The binder covers a largely hydrophobic surface of its target, where a helical stretch rich in aromatic side chains lies beside several loops, with charged residues around the edge. The target is a coenzyme Q-binding protein COQ10 START domain-containing protein from Panagrolaimomorpha.

Target sequence: MIPRSKLITSSFRRLATQASPSPSSDRVMSYSERRLLGFSSEKMFSVVNNVAEYPKFVPWCRQADVKQISKNVQVAELQIGFPPISEHYTSRVTSLEPSVVRSVCTDGRVFNVLETTWRFGPGKPGDPNTTMLHFSLDFEFKSALHAYFAHMFFDQVVKTMVGAFLKRTEAIYGAPSFDHFVSKAEVLAYKH

Starting binder sequence: ESEVEKFYKKLLRKMKKFLSKDQYKEFKKEADDYLEEHPDDDDDEDNTYMFFFFLFLKFIRQVQ

Predicted starting complex, target first:
Amino acid sequence: MIPRSKLITSSFRRLATQASPSPSSDRVMSYSERRLLGFSSEKMFSVVNNVAEYPKFVPWCRQADVKQISKNVQVAELQIGFPPISEHYTSRVTSLEPSVVRSVCTDGRVFNVLETTWRFGPGKPGDPNTTMLHFSLDFEFKSALHAYFAHMFFDQVVKTMVGAFLKRTEAIYGAPSFDHFVSKAEVLAYKH
Amino acid sequence: ESEVEKFYKKLLRKMKKFLSKDQYKEFKKEADDYLEEHPDDDDDEDNTYMFFFFLFLKFIRQVQ
Repeated sequence: MIPRSKLITSSFRRLATQASPSPSSDRVMSYSERRLLGFSSEKMFSVVNNVAEYPKFVPWCRQADVKQISKNVQVAELQIGFPPISEHYTSRVTSLEPSVVRSVCTDGRVFNVLETTWRFGPGKPGDPNTTMLHFSLDFEFKSALHAYFAHMFFDQVVKTMVGAFLKRTEAIYGAPSFDHFVSKAEVLAYKH
Repeated sequence: ESEVEKFYKKLLRKMKKFLSKDQYKEFKKEADDYLEEHPDDDDDEDNTYMFFFFLFLKFIRQVQ
């Protein structure tokens, strides 16, 4: 089990301790939220972990070639963008069924690391057709200037990414158990 | 003026400060071409933000 709850604590520790400025903090972009969803963790996990299917429902994913390395590890070669944009990325996806899917991607020209984490925990008490999503997105950019500009995109990027996977889950499994689009996501951390 | 248009104007101001004159012209042309092809659909707004994000990433890769 990989305890991803400590990522939030790490972000809060930086805010709380404010001991001295650090150049690395200017290059790091961290975002996390939680959101109650009307699907079970198993349904959400099955959609998020099925990286080979992303081109069918993720509009900016043009191709995904997946090699299964082990039970819980995939390496995906992704073609990302909208015409005329096409960029190649390699992503290492690790999972803990049915609760965690973590993706780590590198691009040595723009950022050192891009990490996404989908964590599915208990939803409504006594209701197995719900889950609490904890989603995080972390960039370590090569420069603070790039990180500063990138922050203007994060709300929209997260909204659009999560939305695409929710629509796919509905297409496969039917209507959610409640109208989870009425509830706003709760932003837990946003490090600028 | 829509939220996408406000966002686009802000993005252009930031990219103008960041990119060379020639890179900025190219950035703006690609963005304007995309907007002309996808002018006004709420479903297209989410894709428009993602397009801007990937266009941004494309051009910051070109800055040494």

This 64-residue minibinder meets the target through its first and third helices. All structures and outcomes here are predictions from a structural model, plausible but untested by experiment. Each mutant is made from, and compared with, the incumbent, meaning the best design so far.

Do K10Q and F51S together make the binder–target association less stable?

Prediction: Yes, the modelled association becomes less stable. In helix 1, Q10 keeps the lysine's contact with target M152. In helix 3, F51 lies against target F82 and I85, whereas serine reaches only F82. Binder D46 also loses its salt bridge to target K159. Poorer coverage of the hydrophobic loop is a plausible cause, though neither substitution is tested alone. The starting design remains the incumbent.

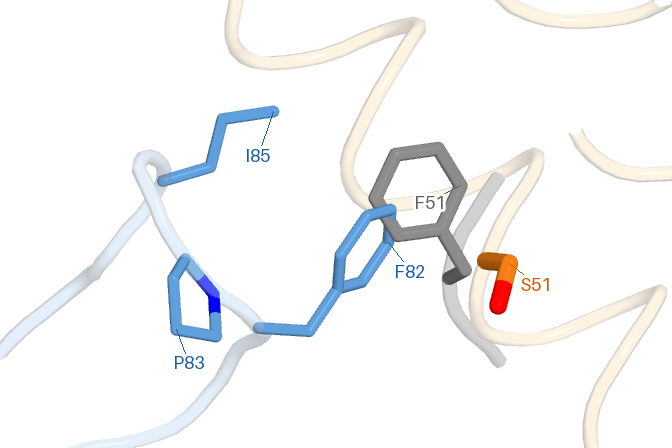
F51S beside target F82, P83 and I85, with the old side chain in gray, the new one in orange and target residues in blue. The close-ups each come from a single predicted structure, whose polar contacts are dashed; the description keeps to bonds found in a majority of the models.

Is binding lost with F52W and R61E?

Prediction: No, binding is expected to improve. In helix 3, R61 forms salt bridges with target E87 and D107 but sits near the positive R109. Glutamate gives up those bridges and pairs with R109 instead. Binder position 52 only grazes target F153 with either ring. The charge reversal offers the clearer explanation, but its effect is not isolated. Both substitutions carry forward.

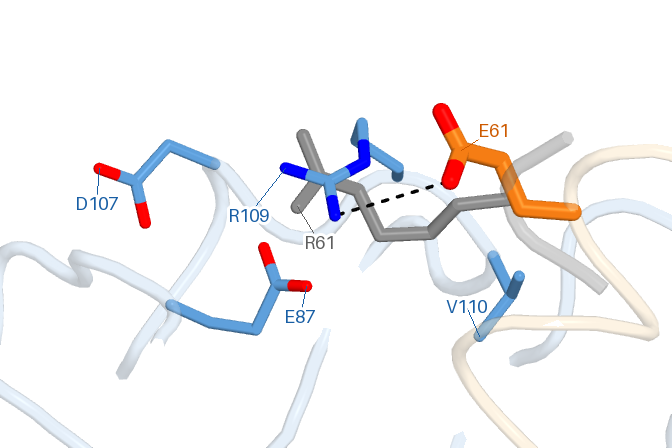
R61E with target E87, D107, R109 and V110.

Is the combination of F53S and L57Y favourable or unfavourable for binding?

Prediction: Strongly unfavourable, and the binder can no longer be placed reliably. In the incumbent's helix 3, F53 rests against target F153 and V157, while L57 brushes target V110. Serine may leave a hydrophobic gap, tyrosine may crowd its surroundings, or both. Neither is kept.

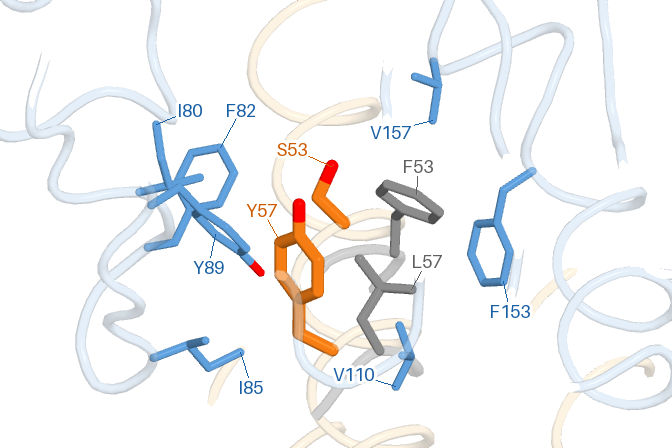
F53S and L57Y laid onto the incumbent's pose, with target residues including I85, Y89, V110, F153 and V157.

Is binding to the target worse or better with M50V?

Prediction: Worse. M50, in helix 3, reaches target W60, F82, V157 and T160. Valine loses V157, and the binder shifts. A short, branched side chain probably fills this hydrophobic recess less well than flexible methionine, so M50 stays.

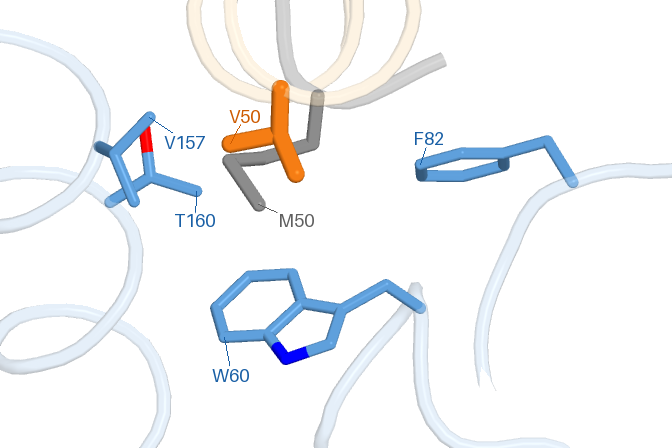
M50V among target W60, F82, V157 and T160.

What is the expected binding outcome of L11Y relative to the incumbent?

Prediction: Likely impaired. Both leucine and tyrosine contact target M152 and F153 from helix 1, but the pose changes and binder E61 loses its salt bridge to target R109. The larger ring may reposition the binder at the expense of a distant contact. L11 is retained.

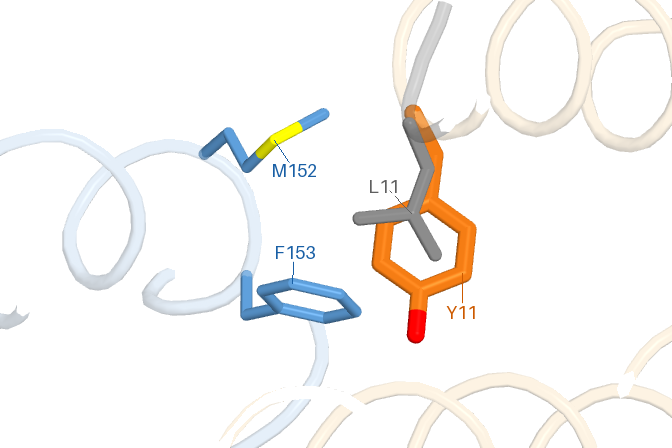
L11Y beside target M152 and F153.

Would F51V with E61D be expected to raise or lower binding?

Prediction: Lower it, most likely. Like serine before it, V51 keeps target F82 but loses I85. D61 still pairs with target R109 and gains a hydrogen bond to H146, but it loses contact with V110 and lies near the negative E87. Either helix 3 substitution could be responsible, and both are dropped.

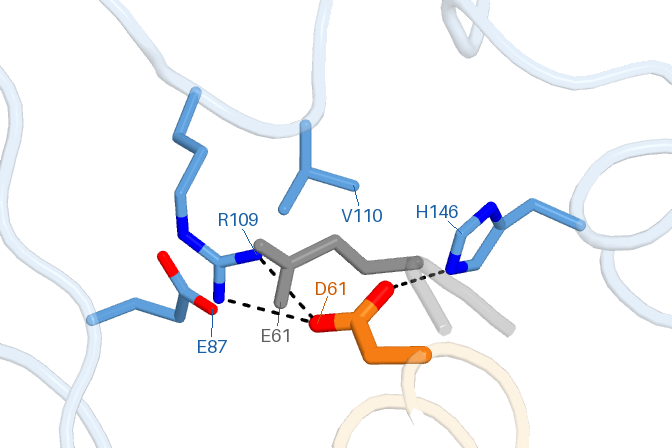
E61D with target E87, R109, V110 and H146.

Do K14M and F54K make the association less stable?

Prediction: Yes, far less stable, with no dependable bound arrangement. K14 in helix 1 touches target F149, while F54 in helix 3 nestles among target W60, I80, G81, F82 and I85. Burying a charged lysine in that nonpolar site is the likelier problem, although K14M may contribute. The incumbent stands.

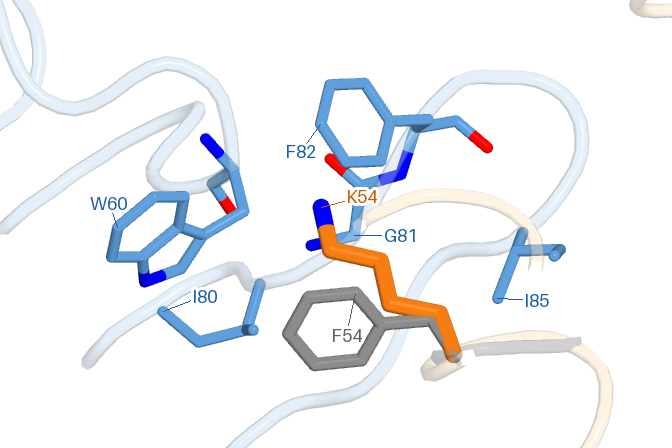
F54K laid onto the incumbent's pose, among target W60, I80, G81, F82 and I85.

Is binding lost with F18V?

Prediction: No, there is a gain. In helix 1, F18 touches target L145 and F149, and valine keeps only F149. Helix 3, however, gains contacts: F56 meets target H146, L57 makes a backbone hydrogen bond with it, and I60 reaches target L145. The smaller residue may give that helix room to settle. F18V joins the incumbent.

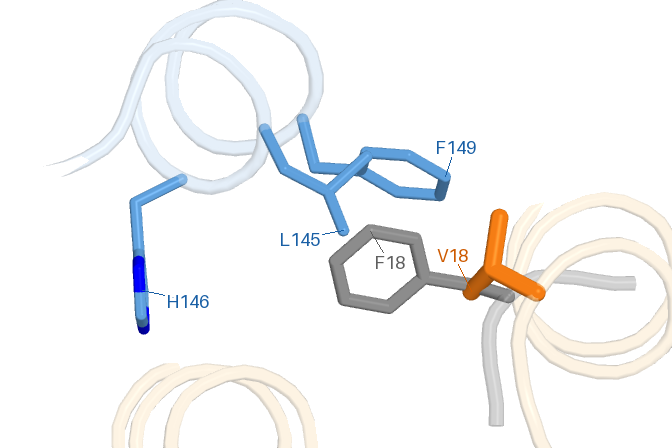
F18V beside target L145, H146 and F149.

Are M50E and I60L together favourable or unfavourable for binding?

Prediction: Very unfavourable, leaving the binder's placement uncertain. In the incumbent's helix 3, M50 occupies the recess by target W60 and F82, and I60 touches target L145 and H146. Glutamate is costly to remove from water, which makes it a stronger suspect than the conservative leucine, but the pair does not separate them. Both are discarded.

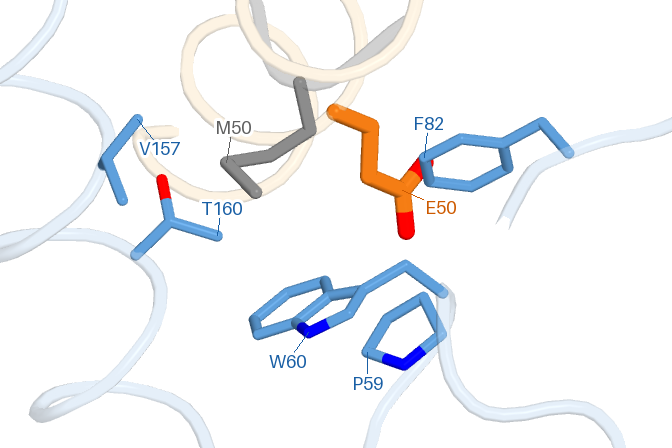
M50E laid onto the incumbent's pose, with target P59, W60, F82, V157 and T160.

Is binding worse or better with L55Y?

Prediction: Worse. Either side chain touches target I85 from helix 3. With tyrosine, binder F56 loses target A150, and binder K58 gains a salt bridge to target E87 while approaching the like-charged R109. These mixed changes do not clearly explain the result. L55 stays.

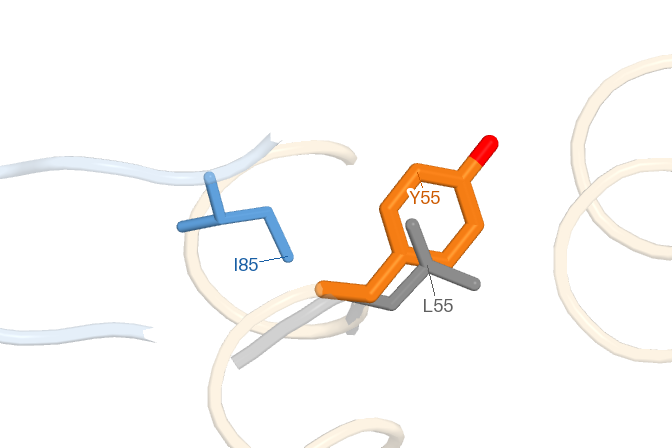
L55Y beside target I85.

How is V18W expected to bind relative to the incumbent?

Prediction: Likely less well. Tryptophan keeps target F149 and regains L145, but binder L57 and E61 lose their backbone hydrogen bonds with target H146. Valine thus outperforms both aromatic residues tried here, suggesting that bulk at this helix 1 position hinders the seating of helix 3. V18 remains.

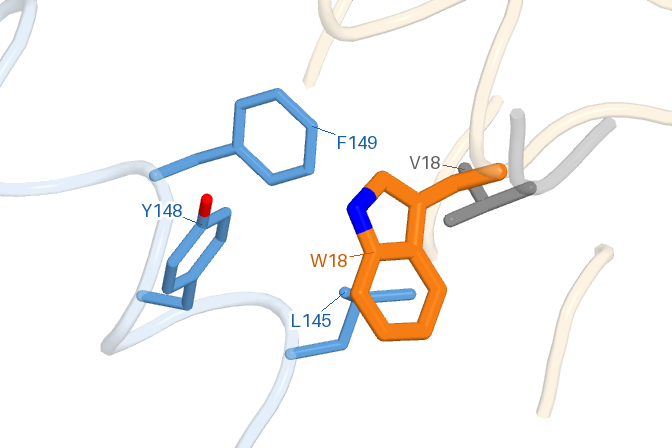
V18W with target L145, Y148 and F149.

Would D43S be expected to raise or lower binding?

Prediction: Neither; it would likely leave binding about the same. D43, early in helix 3, forms a salt bridge with target K167, whereas serine has no lasting target contact. The bridge seems to add little, perhaps because water competes for charges at the edge of an interface. The incumbent keeps D43.

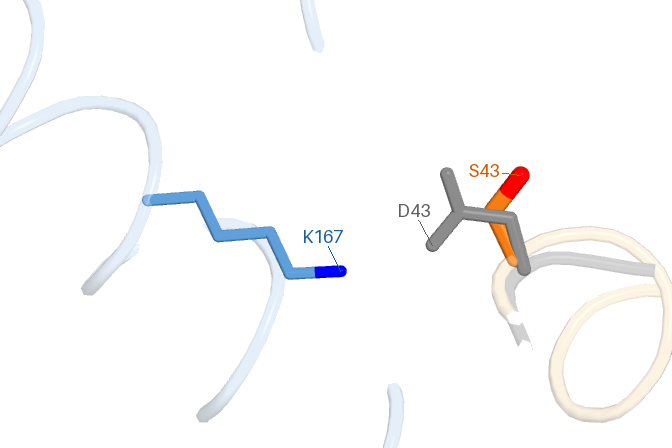
D43S near target K167.

Does I60R make the association less stable?

Prediction: Yes, computed stability falls. Late in helix 3, arginine gives up isoleucine's contacts with target L145 and H146 and brings a positive charge near target R109. Binder E61 also loses its salt bridge to R109. Lost packing and charge repulsion probably both matter. I60 is retained.

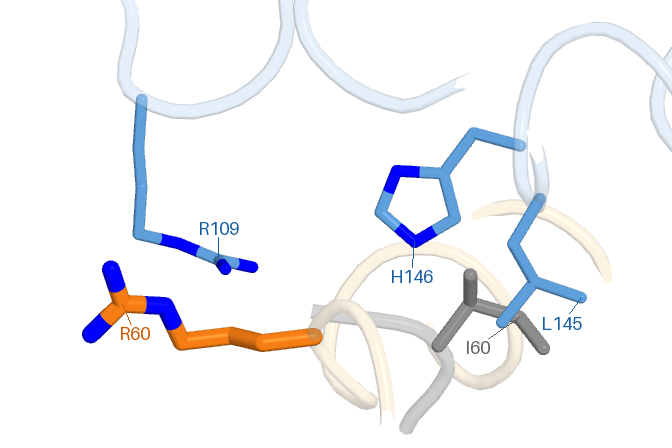
I60R with target R109, L145 and H146.

Is binding lost with E61Y?

Prediction: Yes, modelled binding declines. Tyrosine lies against target R109 and V110, but the salt bridge to R109 disappears, as do the backbone hydrogen bonds linking binder positions 57 and 61 to target H146. A neutral ring apparently secures this end of helix 3 less well than glutamate. E61 stays.

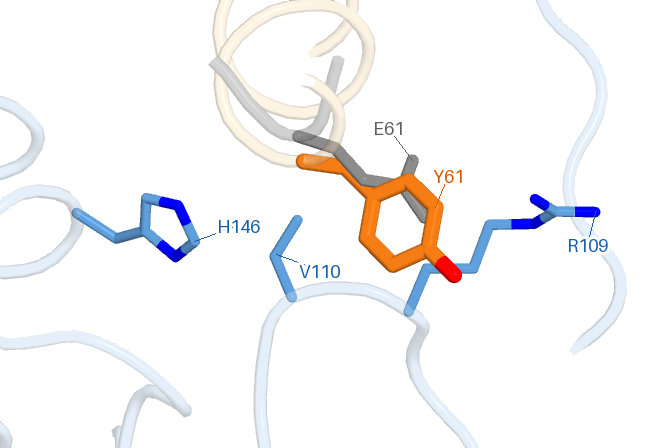
E61Y beside target R109, V110 and H146.

Is F7H combined with I60L favourable or unfavourable for binding?

Prediction: Strongly unfavourable. In helix 1, F7 rests on target M152 and F153, while histidine makes no steady contact and binder K10 also loses M152. In helix 3, L60 stays by target H146 and trades L145 for F149. Loss of the helix 1 anchor is a plausible cause, but I60L appears only in pairs that fare far worse and cannot be cleared. Neither carries forward.

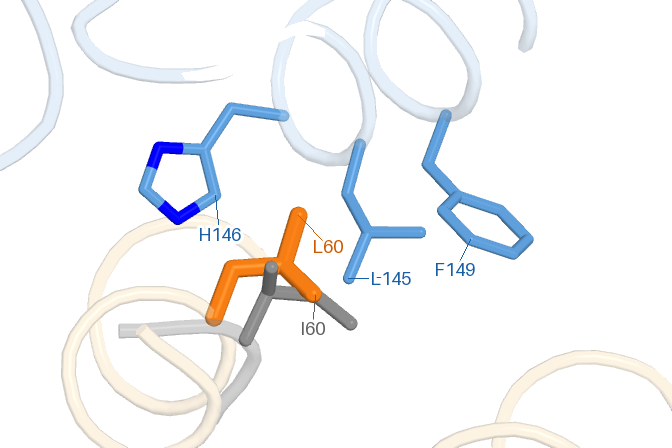
I60L with target L145, H146 and F149.

Is binding worse or better with F56M?

Prediction: Better. In helix 3, methionine keeps the ring's contacts with target F149, A150 and F153 and lets go of H146. Binder K14 gains a hydrogen bond to target Y148, and binder F53 and I60 reach target A150 and F149, respectively. A slimmer, flexible side chain may let both helices fit more closely. F56M enters the incumbent.

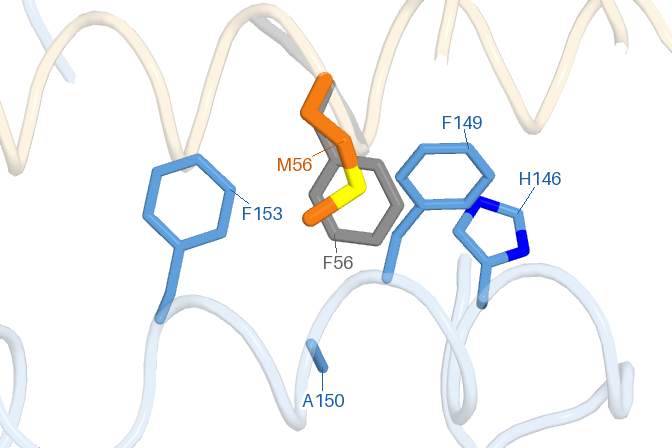
F56M among target H146, F149, A150 and F153.

What binding outcome is expected for I60V relative to the incumbent?

Prediction: Likely comparable. Valine preserves isoleucine's contacts with target L145, H146 and F149, and binder V63 now touches L145 too. The smaller branched side chain seems sufficient at this end of helix 3, but brings no clear advantage, so I60 stays.

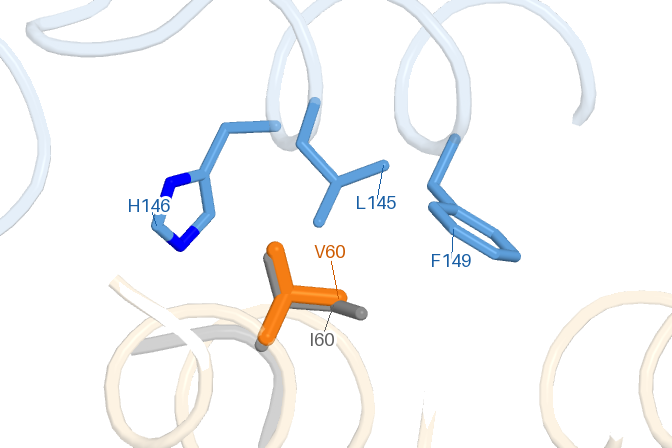
I60V beside target L145, H146 and F149.

Would L57I be expected to raise or lower binding?

Prediction: Neither; little change is likely. This helix 3 residue exchanges target V110 for F141 and keeps its contact and backbone hydrogen bond with H146. Binder F53 also gains target F141, while binder E61 loses target V110 and its hydrogen bond with H146. The gains and losses may cancel. L57 is kept.

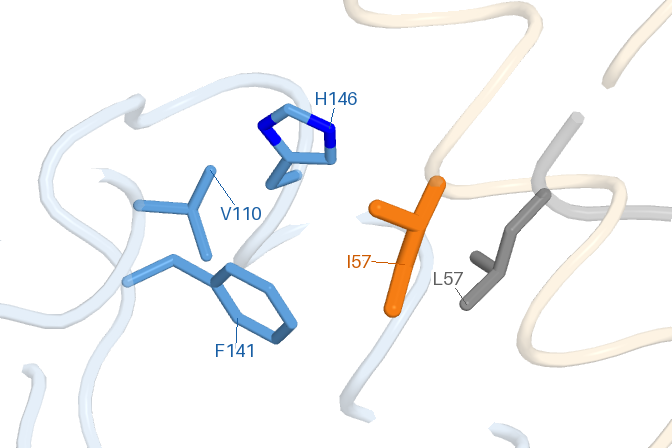
L57I with target V110, F141 and H146.

The best design overall carries F18V, F52W, F56M and R61E, and is predicted to bind far better than the starting design.

Final binder sequence: ESEVEKFYKKLLRKMKKVLSKDQYKEFKKEADDYLEEHPDDDDDEDNTYMFWFFLMLKFIEQVQ

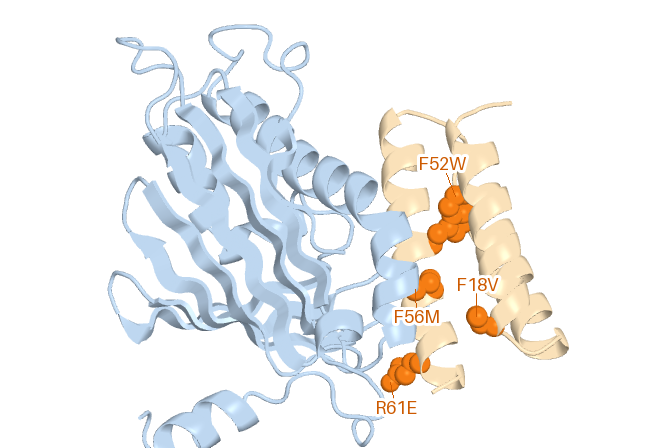
The final complex, with the target in pale blue, the binder in pale orange and the side chains that differ from the start as orange spheres.

What does this target want from a binder?

The predictions favour a broad hydrophobic face on helix 3. Binder M50, F51 and F54 cover the patch formed by target W60, F82 and I85, while binder F53 and M56 meet the target helix around F153. From helix 1, F7 and L11 add cover over target M152 and F153. Methionine is preferred to valine at position 50, while the case for phenylalanine at 7, 51, 53 and 54 rests on contacts and paired substitutions.

Near target H146 and F149, the predictions favour modest nonpolar side chains: valine at binder position 18, methionine at 56, leucine or isoleucine at 57, and isoleucine or valine at 60. Glutamate at 61 appears to suit target R109, whereas the salt bridge from binder D43 looks dispensable and the separate value of binder W52 is unknown.

The predictions argue against large rings at binder positions 11, 18 and 55, arginine at 60 and tyrosine at 61. With less certainty about the individual substitutions, they also argue against charged or small polar residues within the hydrophobic face.